# Side-chain changes in a minibinder against a PIN domain protein

The target is a PIN domain-containing protein from Rhizobiaceae.

Target sequence: MTDDIFLLDTNIISNSSKRRPHPKVSEWLMAQSRVAIPFAVMLEVETGIAEKHRSDPEKAEALWEWMDQLLDTEFEYPAPTPQVARLLAKLICCRPLTQLWLANPKADNKKPGQDLFIAATSIVYDMPIATLNARDFELIDGFFPLPGVYNPAFEVWAVARCKVAARADRTLAVKVA

Starting binder sequence: SKKEKRALRIRLLILFFRLAFAIAKYRRNKDDGDVDDEDEKEFKEELEEVIDEIAETFKKLQQ

Predicted structure:
Amino acid sequence: MTDDIFLLDTNIISNSSKRRPHPKVSEWLMAQSRVAIPFAVMLEVETGIAEKHRSDPEKAEALWEWMDQLLDTEFEYPAPTPQVARLLAKLICCRPLTQLWLANPKADNKKPGQDLFIAATSIVYDMPIATLNARDFELIDGFFPLPGVYNPAFEVWAVARCKVAARADRTLAVKVA
Amino acid sequence: SKKEKRALRIRLLILFFRLAFAIAKYRRNKDDGDVDDEDEKEFKEELEEVIDEIAETFKKLQQ
């Protein structure tokens, strides 16, 4: 897994930002050479800076300048392309996954459908997902094979790493045979 | 080193998210009417701590 670019579920970043984060998660995140940041996470960060601008424009402008320099680094920012939208629509229309699209009022950090959006992005970009809660992604994997789901808190692959091209080849080979 | 600079960049990402999370939490609590003067003070102190740490981390990255 040393060369993989992990797509970070929000709970990886939110745990790492706490006063007392899970040490295995923090160590794992700090060890990664490259990570992919979901659009929704970037939106949350930028919203925070924009809100700070309302009360302290000078500090917000400094934060944006620093953010611009951070954005010009090795991190990946997978875009919500038309290809991602098409796959996300297939996920939304999959009845067993309906509960993941609808609002969950008990979810602290997630907006409705975030897991499905992350899953679609993961498949299109061939980026395994890092998460502290693999259960919903395991459900998705049962219908739309994911390229991997890793939980750094337990150091386990809830869904084994399998590159998207290799999964497609195996699926095609089974159908042909 | 390249490895040290990479770790500092990941720390910056975490700090920016911590900033955003603190602001979002404060907004939710204020919208719910759950913010008193002590909560305001605690929020301002946390925010300044995170911004200072961002600045310090970025300074190290530029060395």

All structures and effects on binding described here are computed predictions, not laboratory measurements.

## The surface around target Leu63 and Trp66

The first candidate changes binder Glu48 to Trp and Phe58 to Tyr. Glu48 forms a salt bridge with target Lys59, while Phe58 rests against target Trp66 and Gln69. Predicted binding is reduced relative to the start. The binder cannot be placed reliably, so no contacts explain the loss.

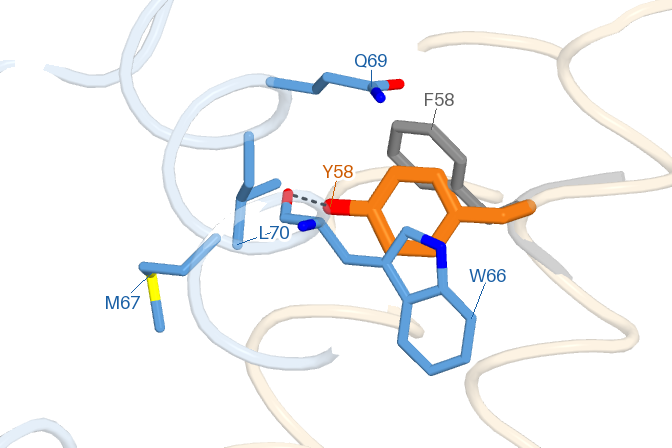
Phe58 to Tyr near target Trp66 and Gln69, with the old side chain gray, the new one orange and target residues blue. Only one of the repeated predictions is pictured each time, with dashes for its possible hydrogen bonds; the text counts only contacts that most of the models share.

Again from the start, Leu19, which touches target Leu63, changes to Phe. Predicted binding is improved, and this becomes the running best. The ring keeps that contact and adds target Gly48, Ile49 and Lys52, probably covering nonpolar surface beyond the reach of leucine.

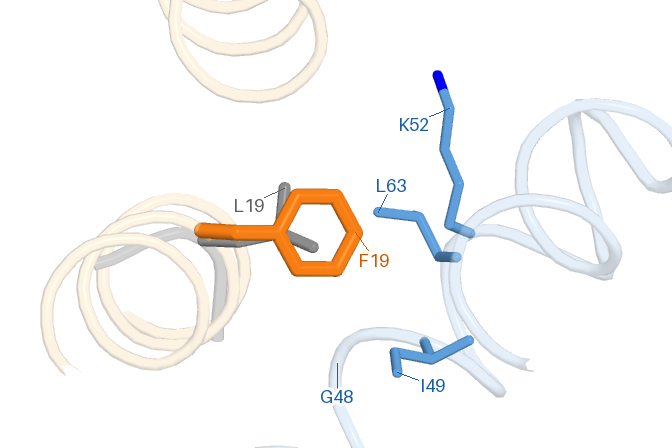
Leu19 to Phe beside target Gly48, Ile49, Lys52 and Leu63.

Next, Arg11, without a stable partner, changes to Val, and Ile23, against target Gly48 and Glu51, to Thr. Predicted binding is essentially unchanged, and neither is kept. Val11 meets target Met30 and Thr23 retains the old contacts, suggesting tolerant positions.

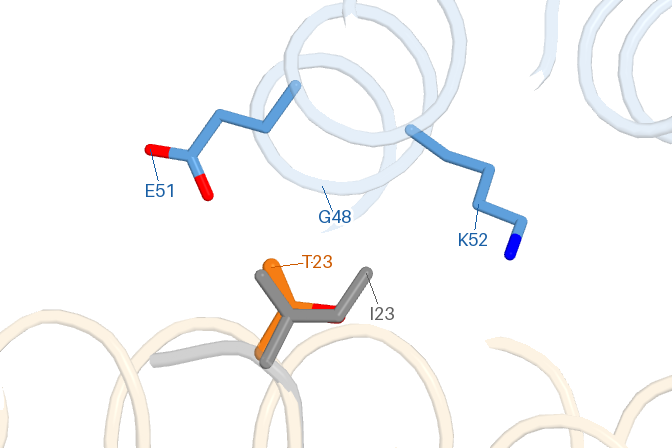
Ile23 to Thr beside target Gly48, Glu51 and Lys52.

## The surface around target Val45

Leu13 to Phe is paired with Phe17 to Tyr. Leu13 touches target Ile37, and Phe17 lies against target Thr10, Ile13, Ser14, Val41 and Val45. The pair is expected to enhance affinity and joins the running best. Phe13 additionally reaches target Val41, Met42, Val45, Leu70 and Phe75, while Tyr17 keeps the ring contacts and hydrogen-bonds to target Glu44. Fuller hydrophobic packing, the new bond or both may be responsible.

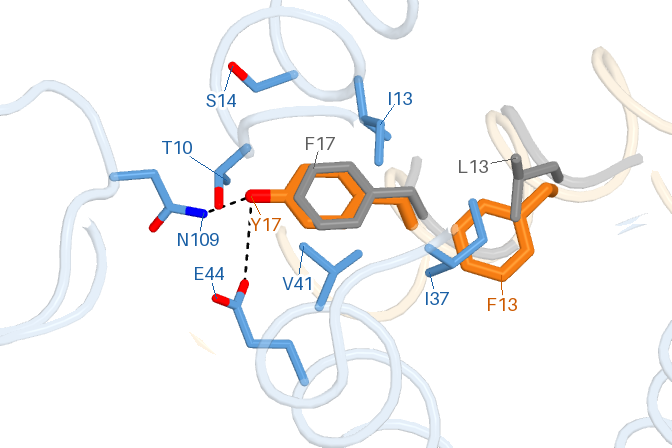
Leu13 to Phe and Phe17 to Tyr among target Thr10, Ile13, Ser14, Ile37, Val41 and Glu44.

The following candidate changes Ile14, beside target Ser16 and Ser17, to Tyr, and Tyr17, the partner of target Glu44, to His. The predicted effect is strongly negative. Tyr14 keeps the serine contacts and His17 the hydrogen bond, but the packing at position 17 shrinks to target Thr10. The bond alone seems insufficient, although Tyr14 may share the blame.

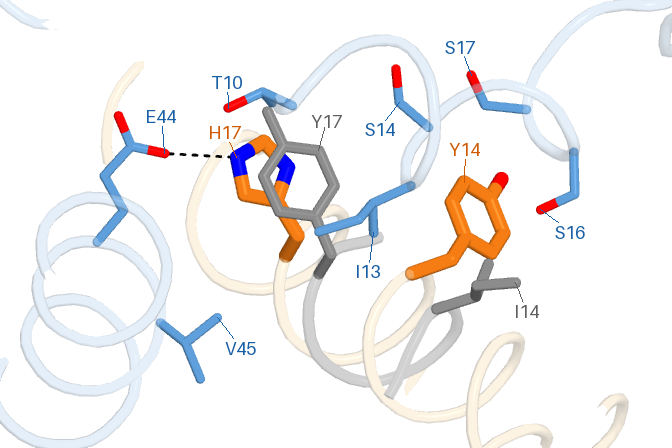
Ile14 to Tyr and Tyr17 to His near target Thr10, Ser16, Ser17 and Glu44.

Tyr17 to Asn replaces the same ring, alongside Ile54 to Leu next to target Trp66. Predicted binding is reduced. Leu54 still meets the tryptophan, whereas Asn17 touches only target Ile13 and loses the hydrogen bond, probably being too short to span the site.

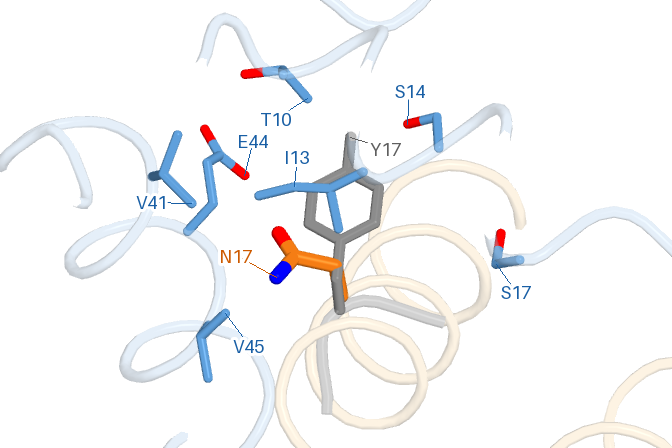
Tyr17 to Asn near target Ile13, Val41, Glu44 and Val45.

Phe16 to Met comes with Phe58 to Ile. Phe16 sits among target Val45, Ile49, Leu63, Trp66, Met67 and Leu70, and Phe58 against target Trp66 and Gln69. The combination is expected to reduce affinity. Met16 retains only target Leu63 and Met67, and Ile58 only target Trp66, suggesting that broad rings cover this largely hydrophobic surface better.

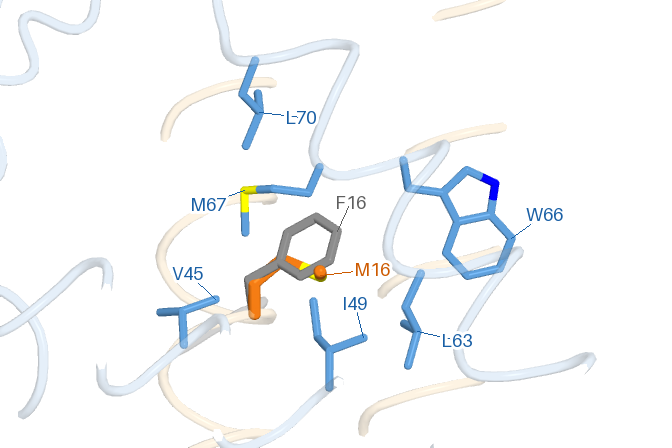
Phe16 to Met among target Val45, Ile49, Leu63, Trp66, Met67 and Leu70.

Phe21, which contacts target Asn109, changes to Tyr. The predicted effect is about neutral, and the running best stands. Tyr21 has no persistent partner, so the original contact probably contributes little.

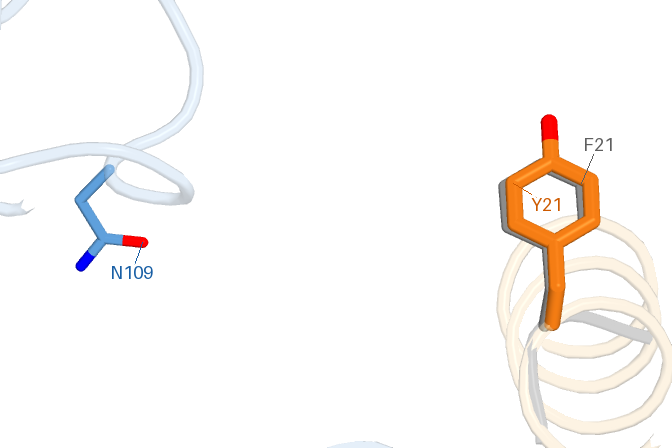
Phe21 to Tyr near target Asn109.

Another candidate changes Tyr17 to His and Ala20 to His. Both original residues touch target Val45, with the tyrosine also bonded to target Glu44. Predicted binding is reduced. His17 preserves that bond but loses target Thr10 and Val41, and His20 hydrogen-bonds to the glutamate's backbone. Binder Phe19 also loses target Ile49, so the added polar contact apparently fails to repay the lost packing.

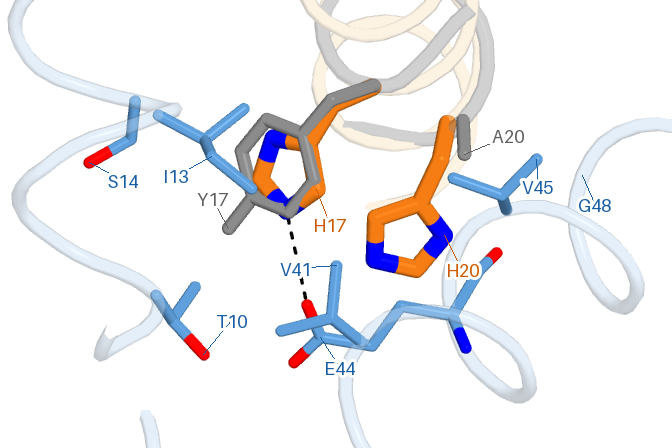
Tyr17 to His and Ala20 to His near target Thr10, Val41, Glu44 and Val45.

Arg6, against target Ser33 and Glu74, changes to Leu, while Tyr17, in its site by target Glu44, changes to Thr. Predicted binding is greatly reduced. Leu6 keeps only target Ser33, and Thr17 only target Ile13. A small residue again seems to leave the tyrosine's site underfilled, though its effect is not isolated.

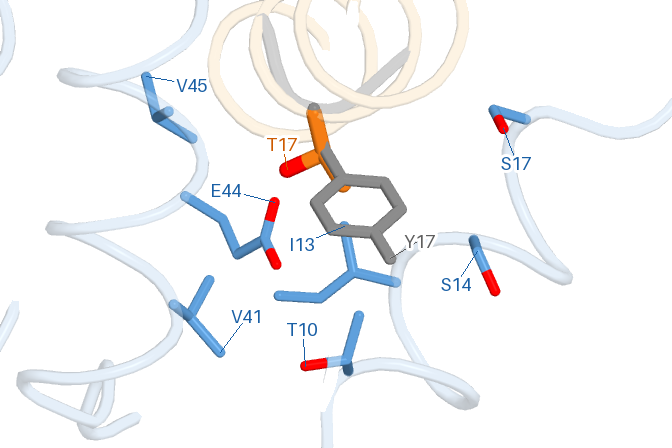
Tyr17 to Thr near target Ile13, Val41, Glu44 and Val45.

Phe19, spanning target Gly48, Ile49, Lys52 and Leu63, changes to Leu, and Leu47, grazing target Lys52, to Met. The predicted effect is negative. Met47 remains marginal, while Leu19 reaches only target Leu63, consistent with the benefit predicted earlier for the ring alone.

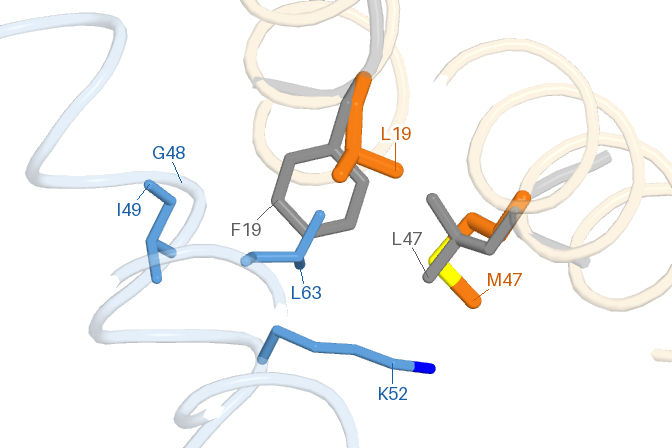
Phe19 to Leu and Leu47 to Met beside target Gly48, Ile49, Lys52 and Leu63.

## The flanks near target Met30 and Lys59

Arg6 to Tyr is combined with Ile14 to Leu. The arginine lies against target Ser33 and Glu74, the isoleucine against target Ser16 and Ser17. Predicted binding is improved, and both enter the running best. Tyr6 adds target Met30, Gln32 and Phe75 and hydrogen-bonds to the backbone of target Leu29, while Leu14 adds target Ile13. Tyrosine plausibly suits this mixture of nonpolar side chains and accessible backbone, but either change could supply the gain.

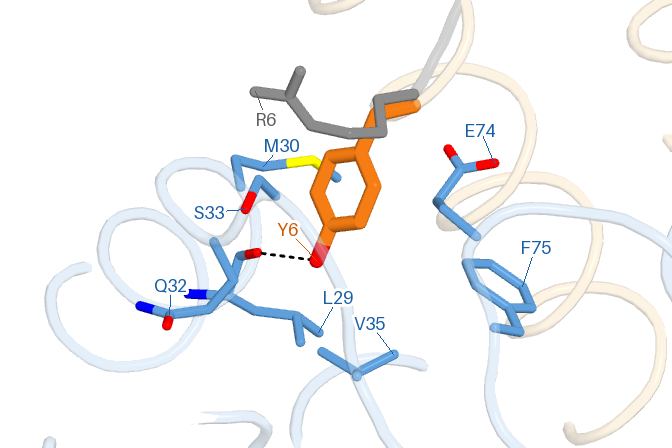
Arg6 to Tyr among target Leu29, Met30, Gln32, Ser33, Glu74 and Phe75.

Ala7, brushing target Met30, changes to Val, and Ala55, against target Trp66, to Gly. Predicted binding is roughly unchanged, and neither is retained. Val7 and Gly55 only skim those same partners, suggesting that these positions bear little of the interface.

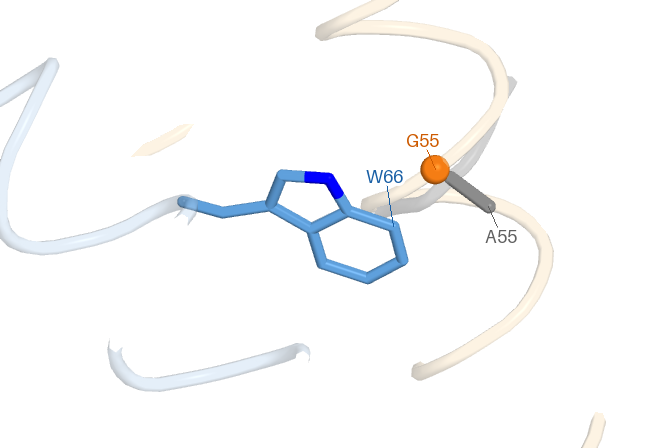
Ala55 to Gly beside target Trp66.

Arg18, hydrogen-bonded to the backbone of target Ser17, changes to Ser, and Ile51, against target Lys59, to Met. This is expected to reduce affinity. Ser18 keeps the bond and Met51 adds target Leu63, so the local contacts offer no explanation. Shifts elsewhere may matter, since binder Tyr6 loses target Met30 and binder Leu14 loses target Ser17.

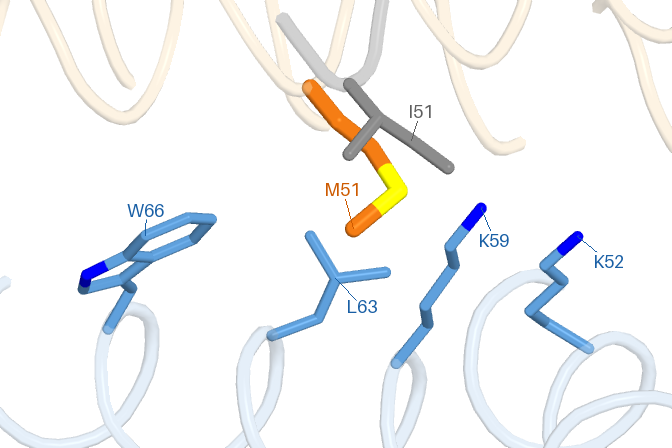
Ile51 to Met near target Lys52, Lys59, Leu63 and Trp66.

Arg11, lacking a consistent contact, changes to Gln, and Leu12, against target Leu70, to Ile. The predicted effect is approximately neutral, leaving the running best in place. Gln11 grazes target Met30, and Ile12 appears to serve target Leu70 about as well as leucine does.

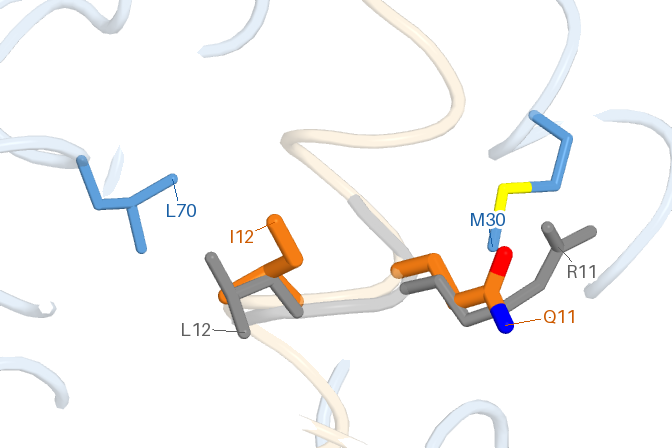
Arg11 to Gln and Leu12 to Ile near target Met30 and Leu70.

Glu48, now in slight contact with target Lys52, changes to Asp. Predicted binding is effectively unchanged, so Glu48 stays. Asp48 just reaches target Lys59, and either acid seems acceptable beside these lysines.

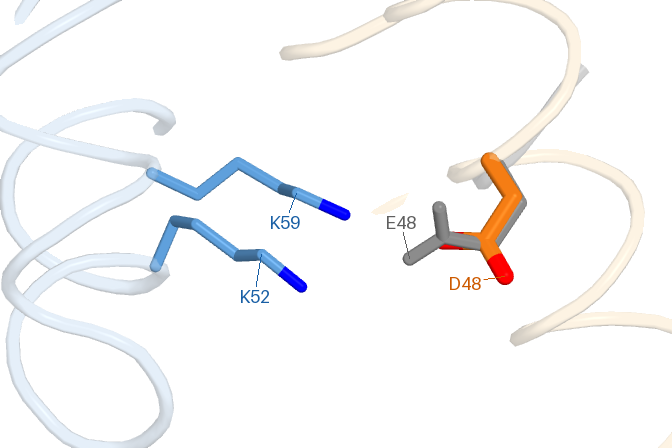
Glu48 to Asp near target Lys52 and Lys59.

## Along the target helix bearing Glu44 and Glu51

Phe13 to Asp accompanies Arg27 to Tyr. Phe13 occupies a hydrophobic patch including target Ile37, Val41, Met42 and Phe75, and Arg27 forms a salt bridge with target Glu51. The predicted effect is strongly negative. No dependable bound arrangement emerges. Burying a carboxylate among nonpolar residues is a likely cost, and removing the salt bridge may add to it.

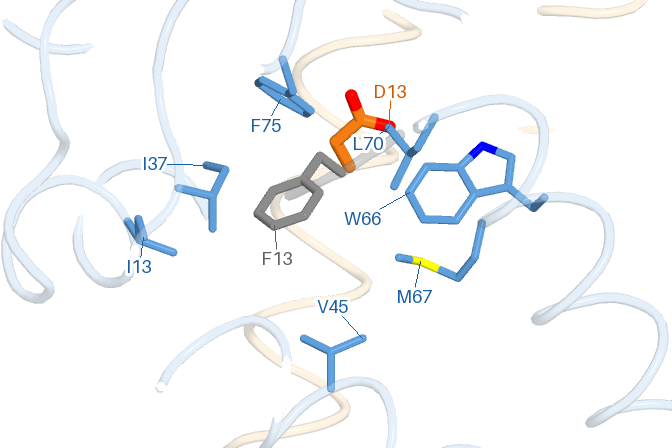
Phe13 to Asp among target Ile13, Ile37, Val45, Leu70 and Phe75.

Ala20, touching target Val45, changes to Arg, and Ile54, against target Leu63 and Trp66, to Leu. Predicted binding is reduced. Arg20 forms a salt bridge and a backbone hydrogen bond with target Glu44 but approaches the like charge of target Lys111, while Leu54 loses target Leu63. Binder Tyr17 loses its bond to the glutamate and binder Phe19 loses target Ile49. Like histidine, arginine at position 20 may crowd its neighbors.

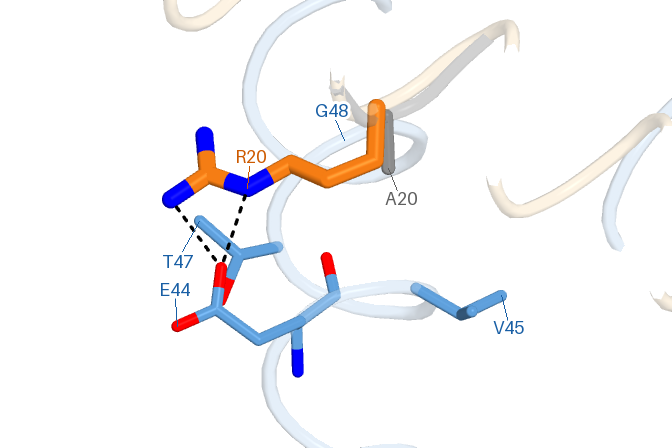
Ala20 to Arg near target Glu44, Val45, Thr47 and Gly48.

## The interface as a whole

The overall best design carries Arg6 to Tyr, Leu13 to Phe, Ile14 to Leu, Phe17 to Tyr and Leu19 to Phe. Its predicted binding is greatly improved over the start, and its interface is modelled with confidence.

Final binder sequence: SKKEKYALRIRLFLLFYRFAFAIAKYRRNKDDGDVDDEDEKEFKEELEEVIDEIAETFKKLQQ

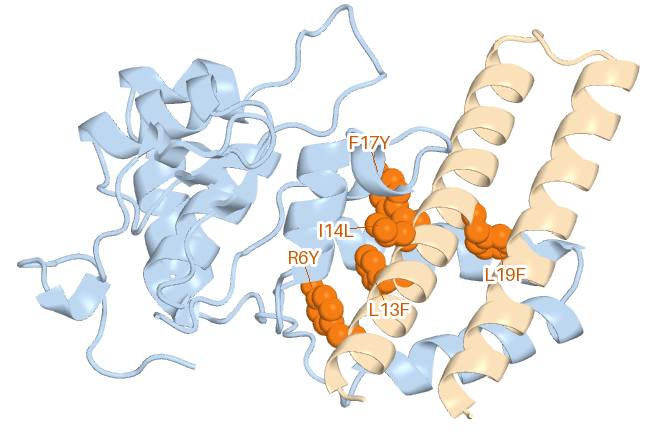
The whole final complex, with the target pale blue, the binder pale orange and side chains that differ from the start as orange spheres.

The predictions favor a binder whose first helix presents aromatic rings to a largely hydrophobic surface. Phe13 and Phe16 fill its center, and Phe19, the only individually isolated gain, extends toward target Ile49. Tyrosine suits positions 6 and 17, where it combines packing with hydrogen bonds to the backbone of target Leu29 and to target Glu44, respectively. Binder Ile10 and Leu14 add aliphatic packing, Ile54 and Phe58 cover target Trp66 from the second helix, and Arg9 and Arg27 pair with target Glu74 and Glu51.

Although the evidence comes from paired changes, the predictions also favor a small residue at position 20 and argue against an acid at 13, smaller polar residues at 17, and giving up the rings at 16 and 58 together. New polar contacts appear worth having only where the surrounding packing survives.